Engineer: The target is human peptidyl-prolyl cis-trans isomerase FKBP1B: MGVEIETISPGDGRTFPKKGQTCVVHYTGMLQNGKKFDSSRDRNKPFKFRIGKQEVIKGFEEGAAQMSLGQRAKLTCTPDVAYGATGHPGVIPPNATLIFDVELLNLE

The starting minibinder is: MKYTLKQILDVLDKKMDEVYEEAKKEAKKKKIPLLGLDAWIYKIFGDIYDLYDKKGLSEKEVIEKLTKKYGEKYKELFKLLLKYYKKFAKELQ

Predicted structure:
Amino acid sequence: MGVEIETISPGDGRTFPKKGQTCVVHYTGMLQNGKKFDSSRDRNKPFKFRIGKQEVIKGFEEGAAQMSLGQRAKLTCTPDVAYGATGHPGVIPPNATLIFDVELLNLE
Amino acid sequence: MKYTLKQILDVLDKKMDEVYEEAKKEAKKKKIPLLGLDAWIYKIFGDIYDLYDKKGLSEKEVIEKLTKKYGEKYKELFKLLLKYYKKFAKELQ
């Protein structure tokens, strides 16, 4: 598995995202060199995505699926579960490992 | 020039909810990941400023250069963002 999960703060340990549910999160995305490329916290607006619908990169989706409600975790996404060899020109370089600080605020 | 990049981005800040929701609809249609879309929109506004206002390229040329840089699947999203960019630039004039 290309995503590694490290708990920062525990969740309830029992309520996990199910396919089709909307995850409501705060996140901060960083390159390995520590450079922040995005943050919902800076916008003071939670990010919403539907789990199991490929709306986000594979590592983020797989990591979030393993988080319980209220959990805050560090997700480390190797390129194969992120943007791969292509990257995202102008934002994410080729073959980038990405680090996300994610907090699962709610499920809708 | 009648405005700076900062001024156009300040307008974008105020209108971001609207721009983001329309951009999200286009991104979902083309299977473009939503993660980082906010930051990417700001970057594209910067690219449009460089191409459209600094270099004076036509709308068609701006879309062509952005499409070549980022990929064909983003073409409709660039058209949407350029439409908002021009609307905001008009407000500053």

Every structure and binding outcome here is computed rather than measured.

In what direction, if any, would the binder substitutions D10→N, L35→N and D38→A move binding?

Analyst: Upward, by prediction, making this the running best. The start has no reliable pose. Now loop residue N35 rests against target V56 and hydrogen-bonds to the I57 backbone, while its own backbone bonds to target Y83. Binder A38 meets target R43, and N10 makes no lasting contact. No single substitution can take the credit.

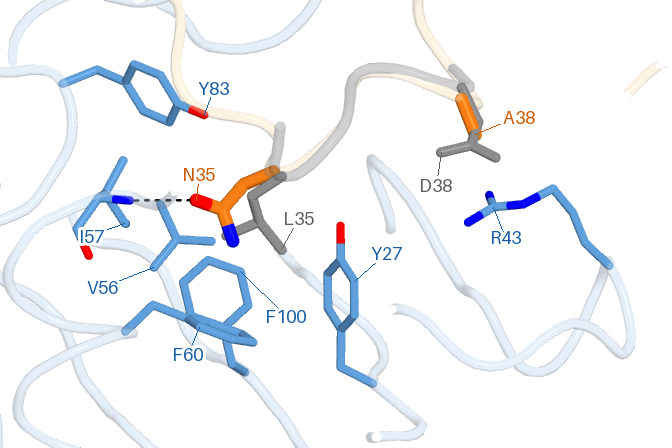
L35→N and D38→A near target R43, V56, I57 and Y83, with old side chains gray, new ones orange and target residues blue. The close-ups each come from a single predicted structure, whose polar contacts are dashed; the text goes by what most predictions agree on, which may be fewer bonds.

Engineer: I'm curious whether N35→I with L37→M leaves the target bound more firmly than the running best does.

Analyst: No, less firmly, as modelled. Binder L37 only grazes target D38, whereas N35 makes a side-chain hydrogen bond that isoleucine cannot. That may matter, but no dependable pose emerges.

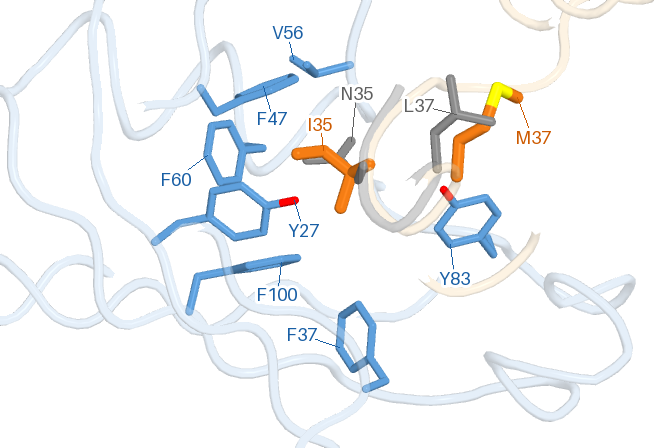
N35→I and L37→M near target F37, V56 and F60.

Engineer: Would the N35→M, G36→A, A39→V variant bind less well than the running best?

Analyst: No, it is predicted to bind about as well, and is not kept. M35 nestles among target Y27, F47, V56, I57, F60 and F100, perhaps offsetting the lost I57 bond with hydrophobic packing. A36 keeps the backbone bond to target D38 but loses that to Y27, and V39 adds contact with target V91.

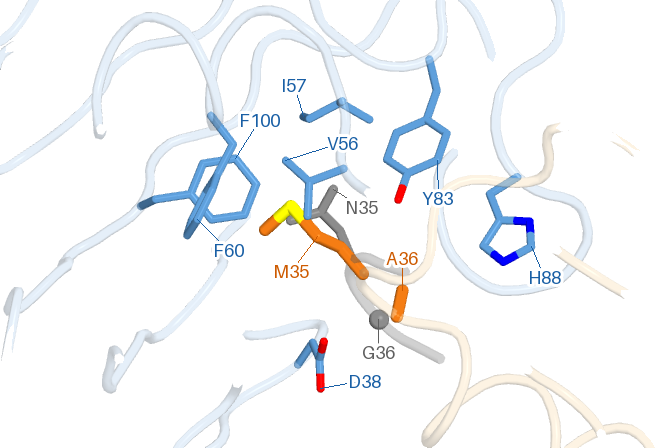
N35→M and G36→A near target D38, V56 and F100.

Engineer: Which way would K28→N, P33→N and A39→K move binding?

Analyst: Sharply downward in the prediction, with no trustworthy pose. In the running best, K28 forms a salt bridge with target E55, P33 lies against target V56, I57 and Y83, and A39 touches target D38. Disturbing any of these could be costly.

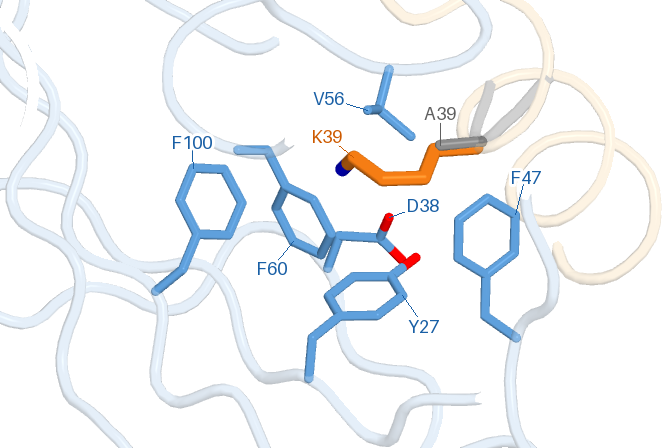
A39→K near target D38 and F47, with the old binder overlaid on the new pose.

Engineer: Do N35→W, K43→Q and Y70→F leave the target bound more firmly?

Analyst: No, far less firmly, as computed, and the placement is uncertain. Tryptophan may be too bulky for N35's site, though binder K43 and Y70 also touch the target's loop at G90.

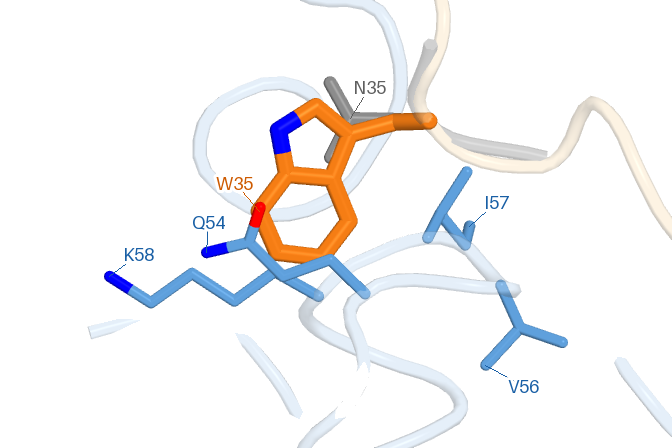
N35→W near target V56 and I57, with the old binder overlaid on the new pose.

Engineer: Would the G36→Y, L37→Q, K43→T variant bind less well?

Analyst: Yes, predicted binding is far weaker, without a settled pose. The backbone of binder G36 bonds to target Y27 and D38, an approach that plausibly leaves room for alanine but not tyrosine. The other substitutions may contribute.

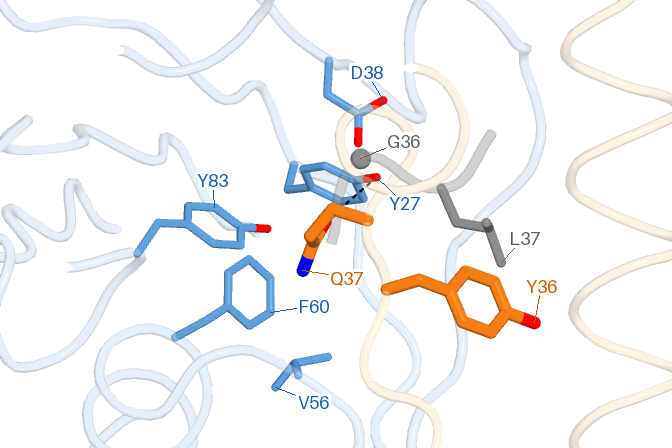
G36→Y and L37→Q near target Y27 and D38.

Engineer: In what direction, if any, would L34→S and D50→E move binding?

Analyst: Predicted binding stays put, and so does the running best. Serine loses leucine's packing against target E55 but keeps the F47 contact and the backbone-to-backbone bond with E55, suggesting the main chain matters more here. Binder position 50 has no steady contact either way.

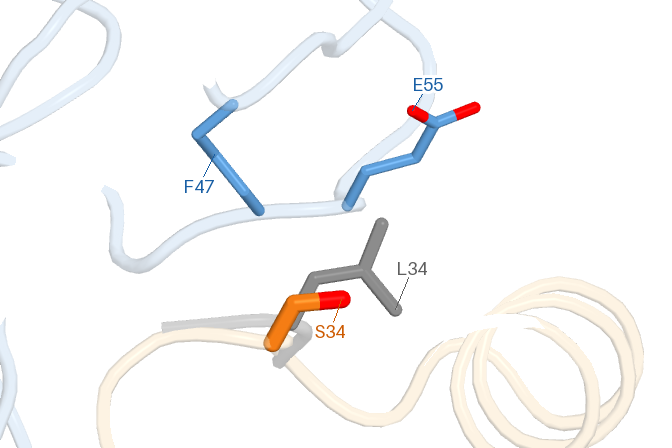
L34→S beside target F47 and E55.

Engineer: I'd like to know whether Y20→L, L34→H and W40→D give a firmer hold.

Analyst: No, the modelled hold is weaker, and the pose changes. H34 merely brushes target Q54, without the E55 backbone bond. D40 hydrogen-bonds to target H88, but gives up tryptophan's packing against H88 and V91 and its bond to the P89 backbone. L20 now touches target E55.

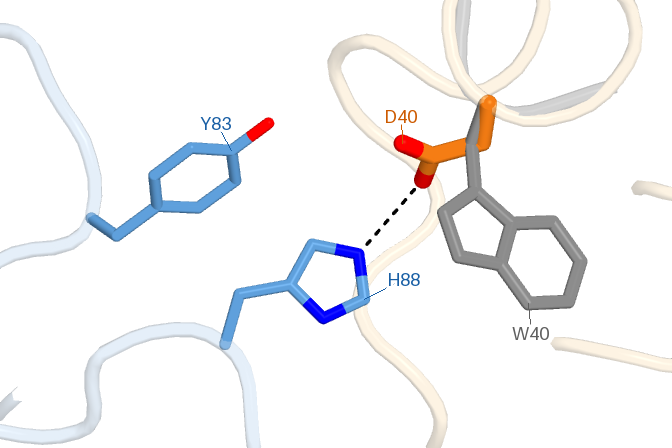
W40→D near target Y83 and H88, with the old binder overlaid on the new pose.

Engineer: Would the I32→K, A39→D variant bind less well?

Analyst: Yes, less well by prediction, with no clear pose. Binder A39 sits against target D38, so aspartate could bring like charges together. Binder I32 only skims target E55 and H88, though its replacement could also matter.

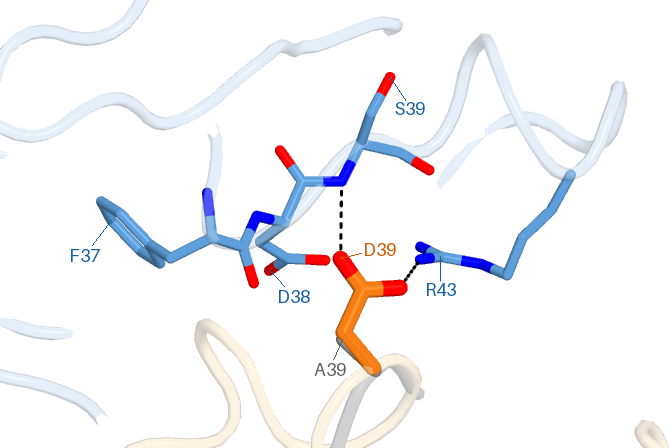
A39→D near target D38 and R43.

Engineer: Which way would K15→H, A27→Y and F78→L move binding?

Analyst: Upward, as computed, and all three carry forward. On the binder's first helix, A27 has no steady contact, while the longer Y27 hydrogen-bonds to target H88. That is a plausible gain, but positions 15 and 78 could act indirectly, despite lacking stable target contacts.

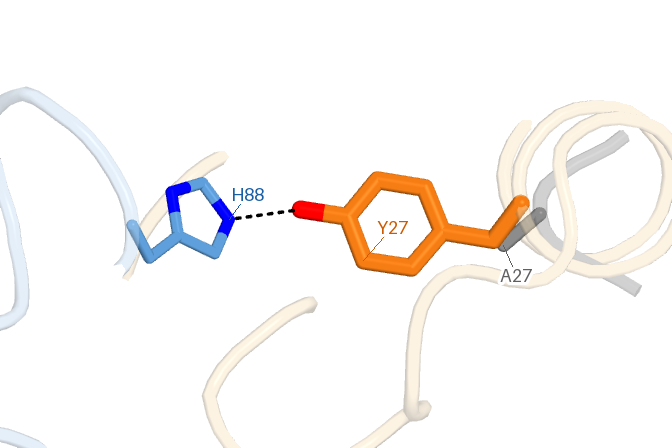
A27→Y beside target H88.

Engineer: Do N35→Y, Y70→K and Y74→N leave the target bound more firmly?

Analyst: No, far less firmly in the prediction, with no reliable pose. A rigid ring may fit N35's site poorly. The variant also removes binder Y70 from target P89 and G90, and binder Y74 from target H88.

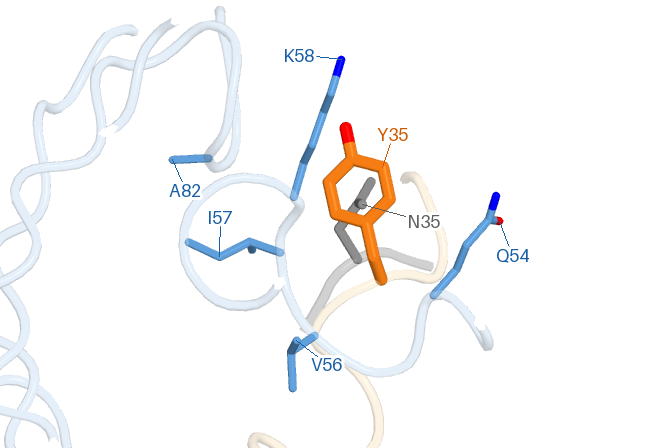
N35→Y near target V56 and I57, with the old binder overlaid on the new pose.

Engineer: Would the W40→S, Y74→S variant bind less well?

Analyst: No, it is expected to bind better, and becomes the running best. The serines give up both rings' contacts with target H88, S40 only grazes target V91, and N35 loses its bond to target Y83. However, binder K69 gains a backbone-to-backbone bond with target G90. Smaller side chains may let the third helix settle against that loop.

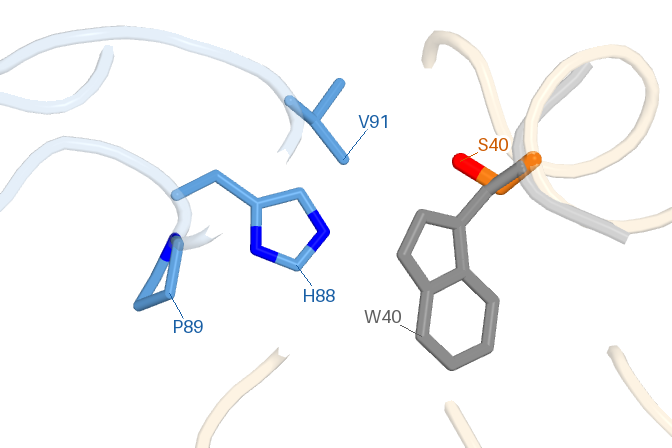
W40→S near target H88, P89 and V91.

Engineer: In what direction would Y27→S, N35→Y and A39→Y move binding?

Analyst: Steeply downward, as modelled, leaving the pose unresolved. Serine is probably too short to reach target H88, and the tyrosines may crowd the places where N35 meets target V56 and A39 meets target D38.

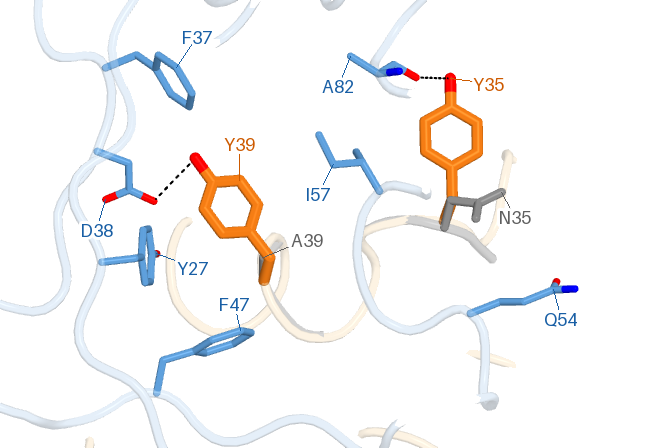
N35→Y and A39→Y near target D38 and I57, with the old binder overlaid on the new pose.

Engineer: I'm curious whether P33→R with L34→Y holds the target more firmly.

Analyst: No, less firmly, by prediction. R33 bonds to the backbone of target Q54 and V56 but loses proline's Y83 contact. Y34 keeps the bond to target E55 but leaves F47. Binder K28 loses its salt bridge and lies near the like-charged target R50, and K69 loses its bond to target G90. These losses may outweigh the new bonds.

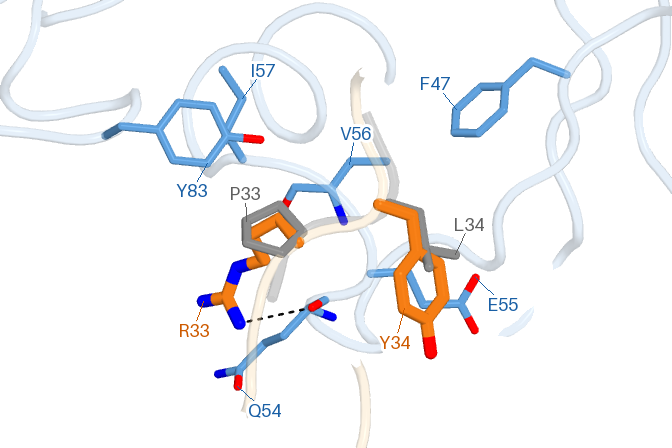
P33→R and L34→Y near target F47, Q54, E55 and V56.

Engineer: Would the Q7→K, N35→V, K73→R variant bind less well?

Analyst: Yes, far less well, as computed. V35 contacts the target's aromatic pocket but cannot keep the I57 bond. Methionine is tolerated without that bond, so its loss alone seems insufficient. Binder K69 again loses target G90, and K28 approaches target R50. K7 makes no steady contact, and R73 just brushes target G87 and H88.

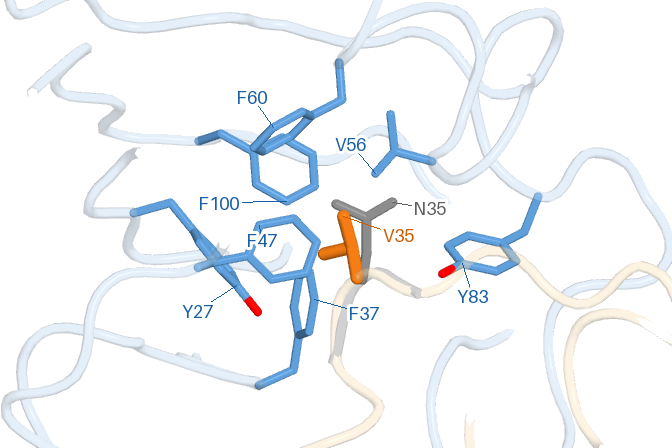
N35→V near target Y27, F47, F60 and F100.

Engineer: Which way would P33→I, L34→K and Y70→F move binding?

Analyst: Far downward in the prediction, with no convincing pose. Proline's rigidity may shape the binder loop that meets target E55, V56 and I57. Binder L34's packing against target F47, and Y70's against target G90 and V91, could suffer too.

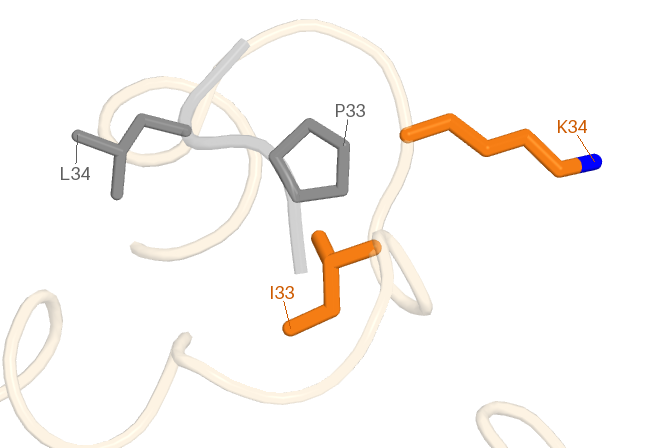
P33→I and L34→K, with the old binder overlaid on the new pose and no target residue close enough to draw.

Engineer: Do K29→E, N35→D and G36→I leave the target bound more firmly?

Analyst: No, far less firmly, as modelled, and the placement is unclear. D35 would bring charge into a hydrophobic pocket, and I36 may obstruct the backbone bonds to target Y27 and D38. Binder K29 has no lasting contact to lose.

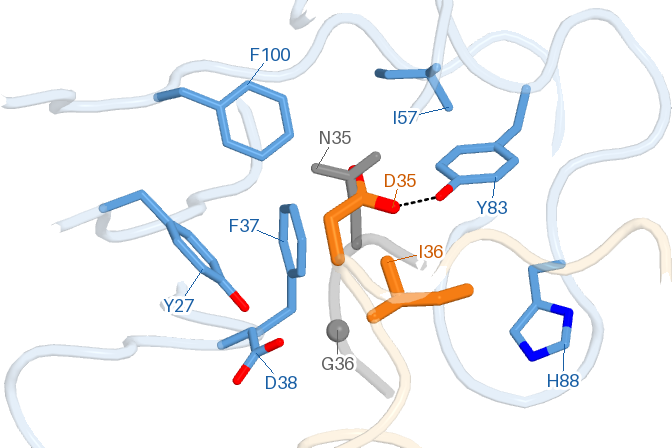
N35→D and G36→I near target Y27, D38 and I57.

Engineer: Would the Y3→F, S74→Y variant bind less well?

Analyst: Yes, less well by prediction. Y74 regains packing against target H88, but binder K69 and Y70 both lose target G90. This fits a preference for a small residue at 74, although position 3, without steady target contact, changes too.

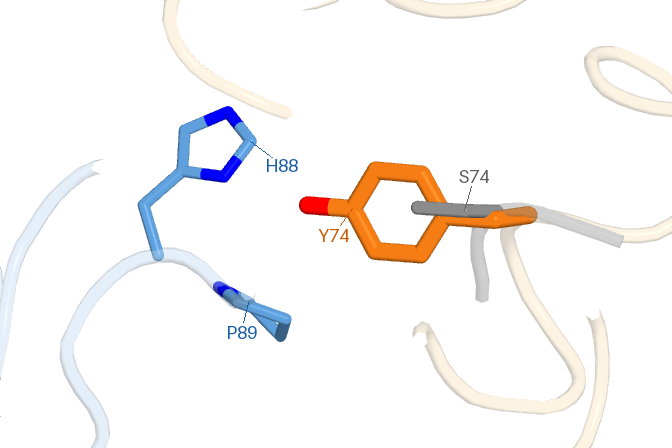
S74→Y near target H88 and P89.

Engineer: Which design is best overall?

Analyst: The one carrying D10→N, K15→H, A27→Y, L35→N, D38→A, W40→S, Y74→S and F78→L. It is predicted to bind far better than the start, with moderate confidence in its interface: MKYTLKQILNVLDKHMDEVYEEAKKEYKKKKIPLNGLAASIYKIFGDIYDLYDKKGLSEKEVIEKLTKKYGEKSKELLKLLLKYYKKFAKELQ

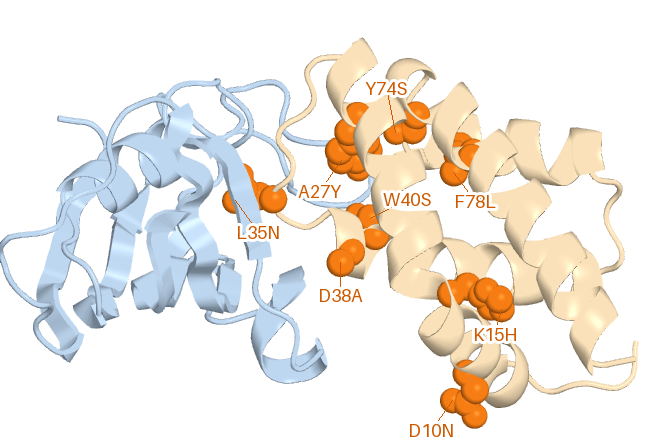
The final complex, with the target pale blue, the binder pale orange and substituted side chains as orange spheres.

Engineer: What does this target want from a binder?

Analyst: The predictions favor a binder loop at 33 to 36 that combines packing with backbone hydrogen bonds. Proline suits 33, against target V56, I57 and Y83. Leucine or serine at 34 pairs with the target's E55 backbone. Asparagine at 35 bonds to target I57, with flexible methionine tolerated, and tiny glycine at 36 reaches target Y27 and D38.

Around that loop, they favor small, uncharged binder residues at 38 and 39, salt bridges from D17 to target K45 and K28 to target E55, and binder Y27 bonding to target H88. Small residues at 40 and 74 appear to help binder K69 and Y70 meet target G90.

They disfavor aromatic, beta-branched or acidic residues at binder position 35, bulk at 36, charge or a ring at 39, and replacing P33. Since the substitutions come in groups, each preference remains an inference.